# Side-chain chemistry of a minibinder against the Ku domain

This site on the Ku domain of the non-homologous end joining protein Ku from Heliobacterium modesticaldum posed a mixed chemical problem. A binder had to satisfy backbone hydrogen bonds along strand edges, cover hydrophobic side chains and accommodate the charges around them. All structures and binding outcomes described here were computed predictions, not experimental measurements.

Target sequence: ISFGLVHIPIKLFAATEEKDVRFHLLHKECHNPIQYQKRCPYCDREVTPEEIVKGFEYDKGRYVIITQEELEGLAPEGSRSIDIQSFVALKEIDPIFFVKTYYLSPDQHGQKAYALLRNALRETDRLALARVILRTKEALVALRVYGKGLAMHTMLYPEEIRSMEPL

Starting binder sequence: GKSEPETITLKIRPKNLKDFMKMVRVVIKINKKRGDIDDYYFAKNMYKRLKIERKIALYLEYLRNQ

Co-folded model of the target and the binder:
């Protein structure tokens, strides 16, 4: 028996794919795709994808190079969890804070508990605020009823919202 | 980044059980009214479990504060 915890096994799916409907830029006359070429202005030449690295700017014009191995090493090990922190009224959350949306479905053994959580949220008009580790960073998320299931929205912190002033 | 299907655990911690239990009571009433008997008993049994777990959590907190 788990002390003080409700465990609901679920599967998480991105609600939006980067299956992009992206427009290709074509040359007006021949309708062939154009290419962007990446160029290092300091070396005054084109660079290949293999010559490109990721850097974090820690000071103006100063970078720390970060390898793919280092990025992957920051991910937490082991099974992931979505830790519900509170239940709040739907009206208390401004949608401007939502970034990415995921769908939740029950895992085979969690279907009844999943349905209970969904129905509890639906019948009380609430959402759950939760924390989850995404990549290397803990994220605040909102869990809410969506259709016959649950959706999870990642959220911005207030300081990440630009002022409207310079527009 | 895209998310692949993987098994994740949703957790409700002891400090949030009181609010969740209130919400579960609403579901119990609705399932009984609608005649959703299987869902009614599942919610009722979950409520009973949560009540016990919350009592234990409160008792352990009391002992820690002695």

The 66-residue binder laid a strand between two Ku segments, around Ku Ile8 and Ku Ile82, and set two helices against the helix bearing Ku Leu116. Below, target residues are marked "Ku", and all others belong to the binder. Each variant was made from the running best, initially the starting design, and its mutations were carried forward only where stated.

## 1. Met23Ser + Ala43Leu

The predicted outcome of Met23Ser + Ala43Leu for engagement of Ku was a loss. Met23, in the first helix, had rested against Ku Phe87, Ala120, Leu121, Thr124 and Arg126, whereas Ala43 only grazed Ku Leu116. The variant could not be placed reliably. Serine was probably too small to cover the methionine's patch, although crowding by Leu43 was also possible.

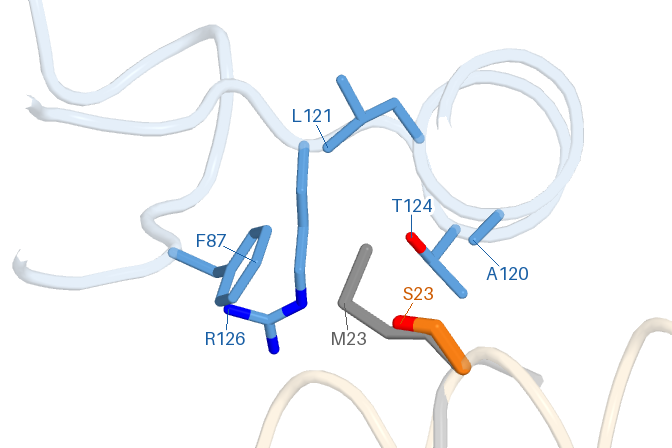
Met23Ser beside Ku Phe87, Ala120 and Thr124, with the old side chain gray, the new one orange and target residues blue. Here and below, any dashes link polar atoms that lie close in one sampled model; only those that persist from model to model count as bonds in the text.

## 2. Glu6Asn + Thr9Glu

Glu6Asn + Thr9Glu yielded a binder predicted to be equivalent to the running best. In the strand, Asn6 replaced a salt bridge to Ku Arg80 with a hydrogen bond and paired with the backbone of Ku Leu12. Glu9 hydrogen-bonded to Ku His7 and kept the backbone bonds to Ku Arg80 and Ile82.

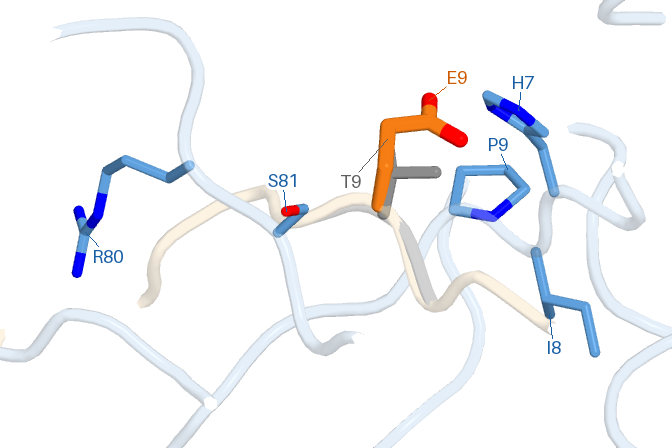
Thr9Glu with Ku His7, Arg80 and Ser81.

## 3. Thr9Lys + Asp38Tyr

Binding was modelled for Thr9Lys + Asp38Tyr, which neither helped nor hurt. Lys9 lost the threonine's contact with Ku His7 but preserved its backbone bonds. Asp38 had only brushed Ku Lys112, and Tyr38 found no lasting partner. Position 9 had now accepted either charge, suggesting that its backbone mattered most in this arrangement.

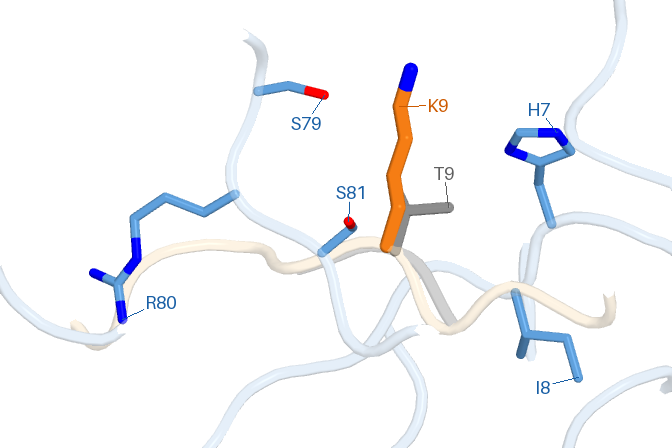
Thr9Lys with Ku His7, Arg80 and Ser81.

## 4. Thr9Leu + Pro14Leu

Here Thr9Leu + Pro14Leu lowered predicted binding, and no dependable complex emerged. Pro14 had sat against Ku Gly4 and Leu5 at the start of the first helix. Because position 9 had tolerated other side chains, loss of the rigid proline was the likelier cause, though it was not tested alone.

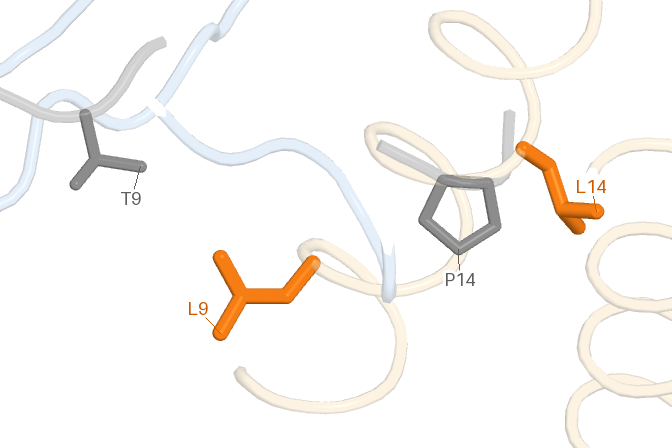
Thr9Leu + Pro14Leu, with the previous binder superimposed on the new pose.

## 5. Lys11Asn + Val24Ile

The computed outcome of Lys11Asn + Val24Ile was no change in engagement. In the loop after the strand, Asn11 hydrogen-bonded to Ku His7 and Asp83, which the lysine had lain against, and retained the backbone bonds to Ku Ile82 and Ile84. Ile24 met Ku Leu116 as valine had, a conservative hydrophobic exchange.

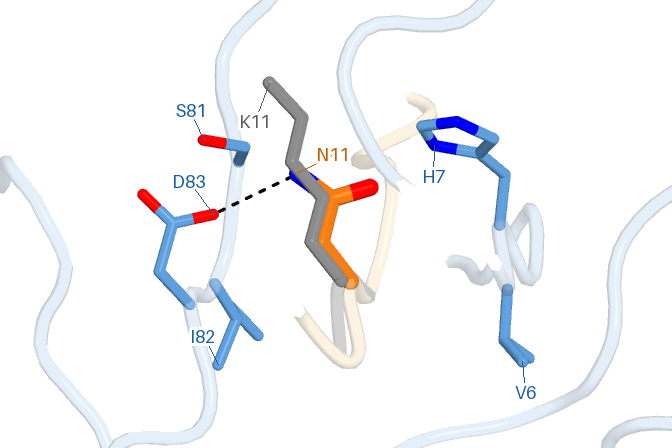
Lys11Asn with Ku His7, Ile82 and Asp83.

## 6. Lys15Gln + Arg34Asp

Applied to the first helix, Lys15Gln + Arg34Asp gave a binder expected to match the running best. Lys15 had scarcely reached Ku Gln85, and neither new residue held a steady contact. Removing Arg34 eliminated both a salt bridge to Ku Glu123 and a close approach to the like charge of Ku Arg122, effects that may have cancelled.

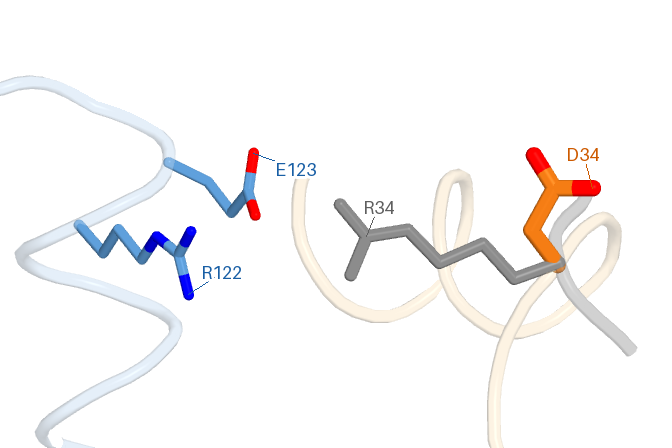
Arg34Asp with Ku Arg122 and Glu123.

## 7. Met23Gln + Arg49His

Binding was computed for Met23Gln + Arg49His, which made little difference. Gln23 covered less of the methionine's patch but still touched Ku Ala120 and hydrogen-bonded to Ku Thr124. Its similar length and new polar bond may have compensated. In the second helix, His49 exchanged a hydrogen bond to the Ku Leu5 backbone for contact with Ku Phe3.

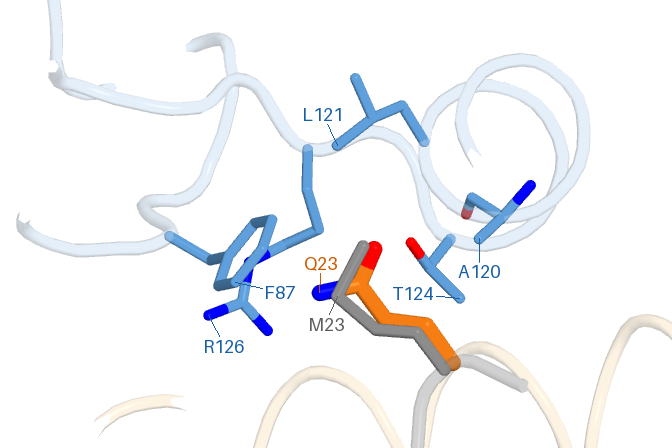
Met23Gln with Ku Phe87, Ala120 and Thr124.

## 8. Met23Thr + Asp38Tyr

Here Met23Thr + Asp38Tyr reduced modelled binding, leaving the binder's placement uncertain. Asp38Tyr had been tolerated in variant 3, which pointed to Met23Thr. Together with the serine and glutamine results, this suggested that position 23 needed a long side chain to reach the surface around Ku Ala120 and Thr124.

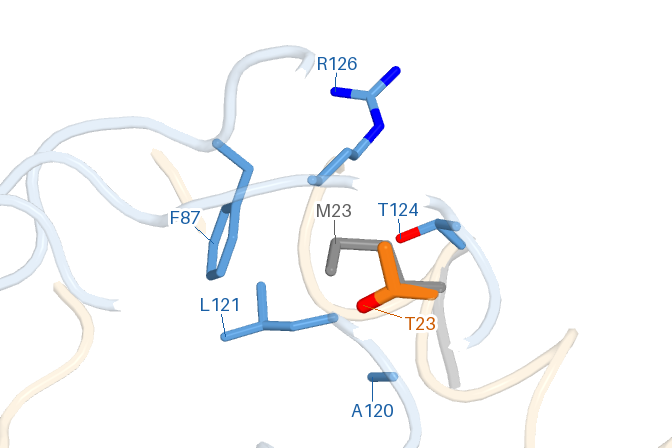
Met23Thr with Ku Phe87, Ala120 and Thr124.

## 9. Ile8Glu + Ile30Val

The outcome of Ile8Glu + Ile30Val was no change in predicted engagement. Glu8 kept the backbone pairing with Ku Ile10 and most of the isoleucine's packing, presumably through its methylene groups, and hydrogen-bonded to the Ku Ser81 backbone. Nearby, Glu6 lost its salt bridge to Ku Arg80. The smaller Val30 still reached Ku Glu123.

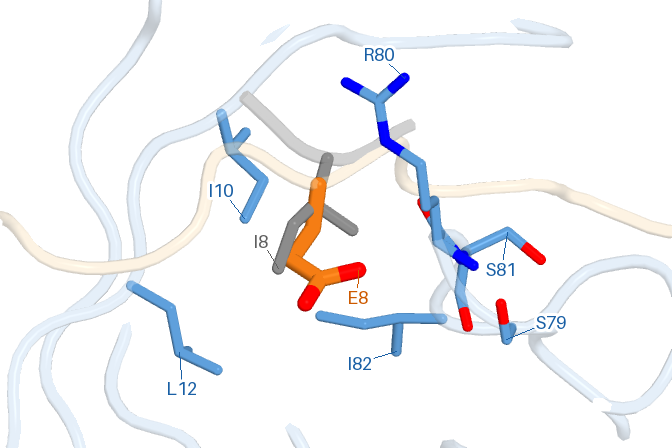
Ile8Glu with Ku Ile10, Leu12, Arg80 and Ile82.

## 10. Thr7Gly + Arg13Ile + Leu17Asn + Phe42Met

Thr7Gly + Arg13Ile + Leu17Asn + Phe42Met yielded a binder predicted to be looser, with no well-defined pose. Thr7 had hydrogen-bonded to Ku Asp107, and Phe42 had covered Ku Lys112, Ala113 and Leu116, while the other two residues were peripheral. Glycine may have loosened the strand, or methionine may have fitted less well than the ring, but the effects could not be separated.

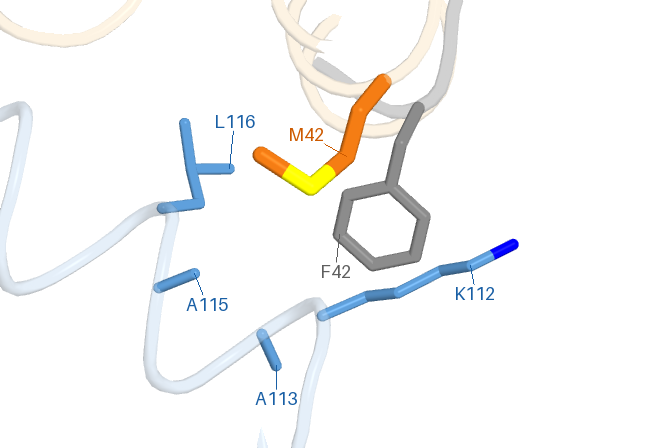
Phe42Met with Ku Lys112, Ala113 and Leu116.

## 11. Leu10Phe + Asp39Leu + Met46Trp + Arg49Trp

Binding was modelled for Leu10Phe + Asp39Leu + Met46Trp + Arg49Trp, which hurt it. Leu10 had lain among Ku Ile8, Ile10 and Ile82. In the second helix, Asp39 had paired with Ku Lys112, Met46 had touched Ku Leu116, and Arg49 had bonded to the Ku Leu5 backbone. Added bulk or the lost salt bridge could have been responsible, but no reliable complex was available to distinguish them.

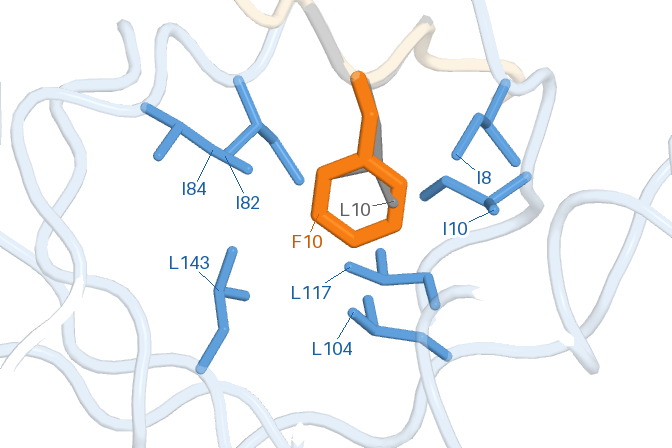
Leu10Phe with Ku Ile8, Ile10, Ile82 and Leu104.

## 12. Ile8Lys + Lys11Leu + Pro14Leu + Val27Thr

Here Ile8Lys + Lys11Leu + Pro14Leu + Val27Thr lowered predicted binding, and the pose was unresolved. Lys8 brought positive charge to a position beside Ku Arg80, and Thr27 added a hydroxyl where valine had met Ku Leu116, Asn119 and Ala120. Leu11 removed a charge near Ku Asp83. Pro14Leu again accompanied a loss, although any of the four could have contributed.

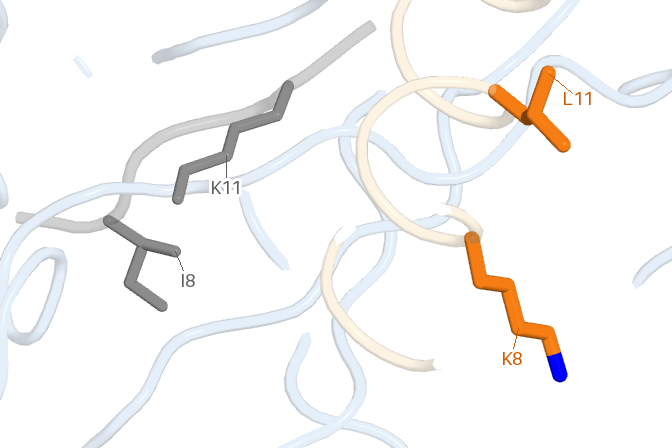
Ile8Lys + Lys11Leu, with the previous binder superimposed on the new pose.

## 13. Ile8Glu + Arg13Gln

The modelled outcome of Ile8Glu + Arg13Gln was unchanged engagement. Glu8 kept its backbone bond to Ku Ile10 and this time formed a salt bridge with Ku Arg80, perhaps offsetting lost packing against Ku Ser81 and Ile82. Gln13, like the arginine, stayed at the fringe of the interface.

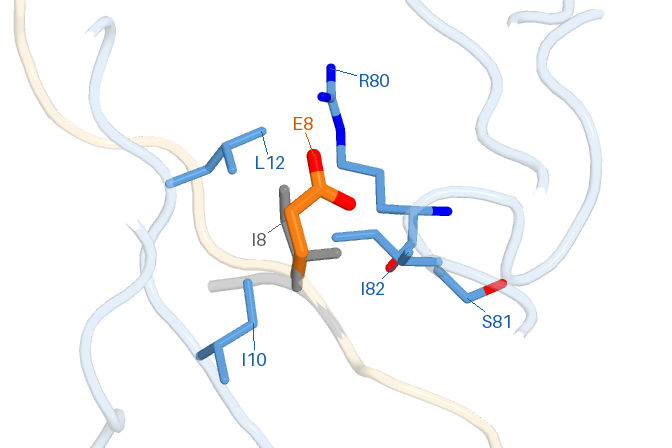
Ile8Glu with Ku Ile10, Leu12 and Arg80.

## 14. Leu10Phe + Glu53Leu

Leu10Phe + Glu53Leu yielded a binder predicted to be tighter. Phe10 kept the leucine's contacts with Ku Ile8, Ile10 and Ile82 and extended to Ku Leu104, Leu117, Leu143 and Leu150. Glu53 had only skimmed Ku Gly4 and Leu5, and Leu53 made no persistent contact.

Fuller occupation of this hydrophobic pocket was the likeliest explanation, although Leu10Phe was not isolated. The result also suggested that the loss in variant 11 involved its helix mutations. Both mutations were carried forward into the new running best.

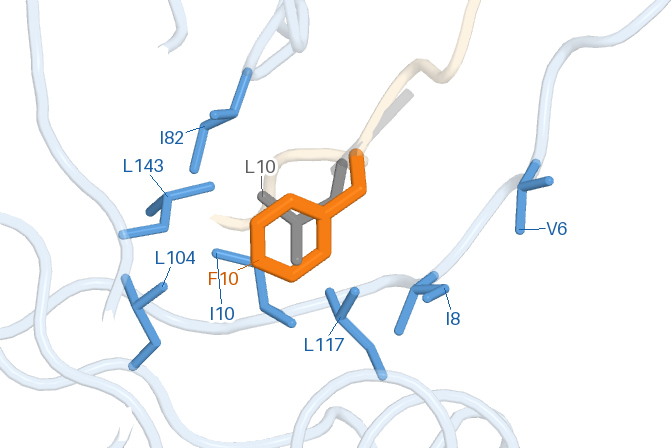
Leu10Phe with Ku Ile82, Leu104, Leu117 and Leu143.

## 15. Lys11Leu + Ala57Phe

Binding was computed for Lys11Leu + Ala57Phe, which helped it. Leu11 reproduced the lysine's contact with Ku Ser81 and its backbone bonds to Ku Ile82 and Ile84. In the second helix, Phe57 settled against Ku Phe3, which alanine had hardly reached. This aromatic pairing was a plausible, unproven source of the gain. Both mutations joined the running best.

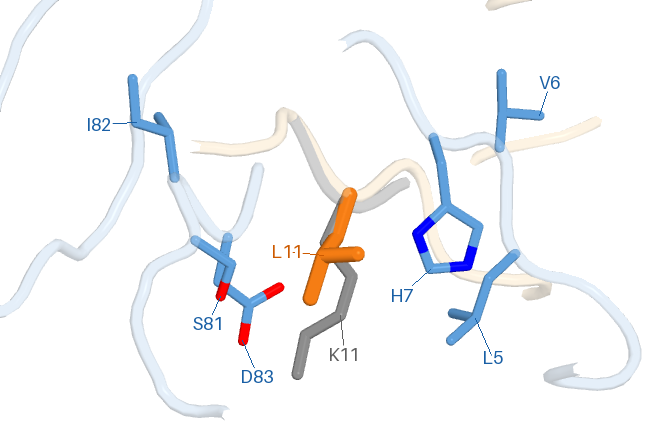
Lys11Leu with Ku Ser81, Ile82 and Asp83.

## 16. Glu6Phe + Thr9Arg

Here Glu6Phe + Thr9Arg kept predicted binding steady, although the strand slid by two residues. Phe6 gave up the salt bridge to Ku Arg80, moved its backbone pairing from Ku Leu12 to Ku Ile10, and nestled among Ku Ile10, Leu12, Ile82 and Val132. Arg9 now paired with Ku Ile82 and Ile84 and formed a salt bridge to Ku Asp83. Phe10 lost contact with Ku Ile10 and Ile82, which may have balanced these gains.

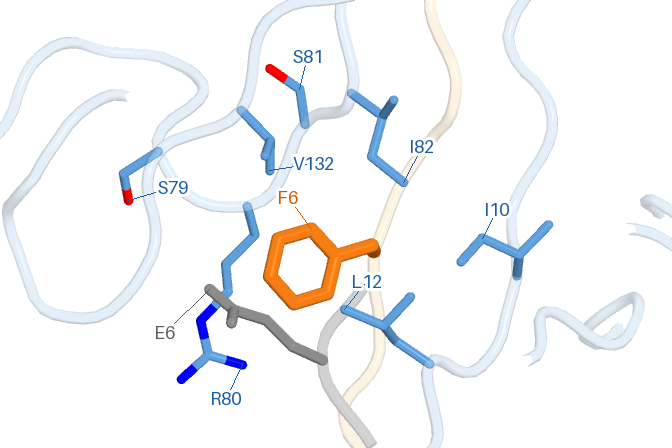
Glu6Phe with Ku Ile10, Leu12 and Val132, the previous binder superimposed on the new pose.

## 17. Ile12Ala + Asp39Asn

The predicted outcome of Ile12Ala + Asp39Asn was no change in engagement. Ile12 had lain against Ku Val6 and Ile84, whereas alanine only grazed the latter. Neutral Asn39 lost the salt bridge to Ku Lys112. The pose shifted, and new contacts, including Pro5 against Ku Leu12 and Ile82, may have compensated.

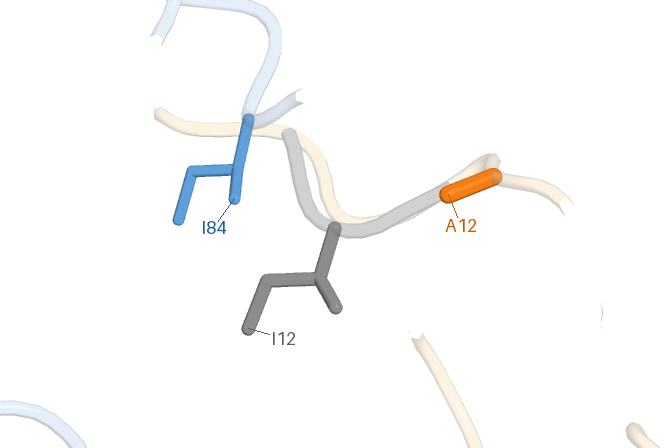
Ile12Ala with Ku Ile84, the previous binder superimposed on the new pose.

## 18. Glu6Phe + Thr9Arg + Leu11Lys + Asp19Glu

Glu6Phe + Thr9Arg + Leu11Lys + Asp19Glu yielded a binder predicted to be far tighter. The strand slid as in variant 16, with Phe6 reaching Ku Val132, Arg9 bridging to Ku Asp83, and Glu4 pairing with the Ku Leu12 backbone. The restored Lys11 lay against Ku Asp83, whereas leucine had touched Ku Ser81. Glu19, like the aspartate, remained marginal near Ku Arg126.

Only Leu11Lys and Asp19Glu distinguished this design from variant 16, so one or both mattered in this setting. Lysine plausibly suited its acidic neighbour better than leucine, though the contacts did not fully explain so large a gain. All four mutations were carried forward.

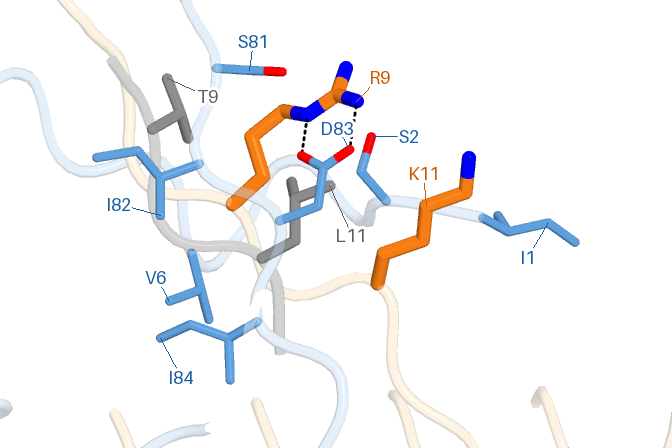
Thr9Arg + Leu11Lys with Ku Ser81, Asp83 and Ile84, the previous binder superimposed on the new pose.

## 19. Phe20Ile + Phe42Ile

Binding was modelled for Phe20Ile + Phe42Ile, which neither helped nor hurt. Ile20 retained Ku Phe87 but lost Ku Leu117, and Ile42 retained Ku Lys112 but lost Ku Ala113 and Leu116. Smaller hydrophobic side chains apparently sufficed at these helix positions, and the running best was kept.

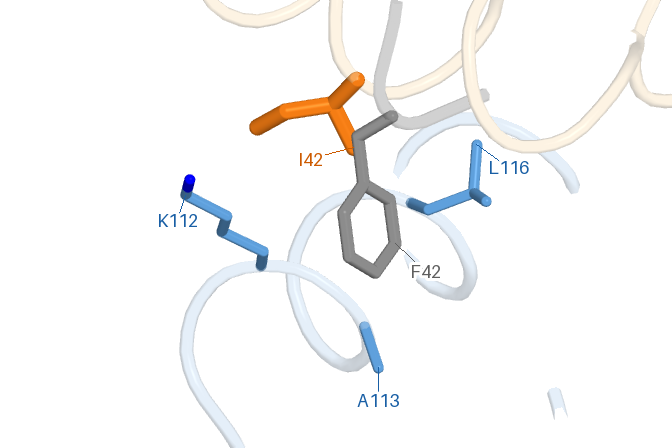
Phe42Ile with Ku Lys112, Ala113 and Leu116.

## The final design and the preferences of the site

Variant 18 was the best design overall, with far better predicted binding than the start. Its net changes were Glu6Phe + Thr9Arg + Leu10Phe + Asp19Glu + Glu53Leu + Ala57Phe.

Final binder sequence: GKSEPFTIRFKIRPKNLKEFMKMVRVVIKINKKRGDIDDYYFAKNMYKRLKILRKIFLYLEYLRNQ

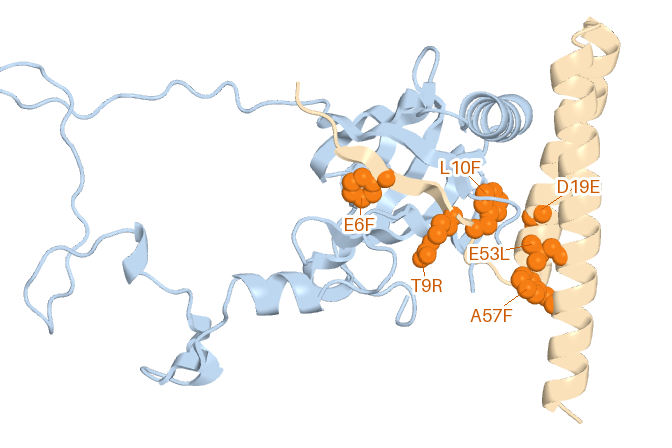
The final complex, with Ku pale blue, the binder pale orange and side chains that differ from the start as orange spheres.

The predictions favored a strand paired through its backbone with both Ku segments and presenting hydrophobic side chains at alternating positions. In the final alignment, Phe6 lay against Ku Ile10, Leu12 and Val132, Ile8 took over the pocket at Ku Leu104 and Leu117, and Phe10 covered Ku Val6, Ile84 and Phe87. The earlier tolerance of glutamate at position 8 therefore might not survive the shift. Basic side chains at positions 9 and 11 appeared to suit Ku Asp83.

On the helices, the models favored a long side chain at position 23, hydrophobic residues at 20, 27, 42 and 46 facing the Ku helix, and probably an aromatic ring at 57 against Ku Phe3. The salt bridges from positions 34 and 39 appeared dispensable. The predictions argued against short polar residues at 23 and leucine in place of Pro14. Less certainly, because each came with several other mutations, they also disfavored glycine in the strand and paired tryptophans at 46 and 49.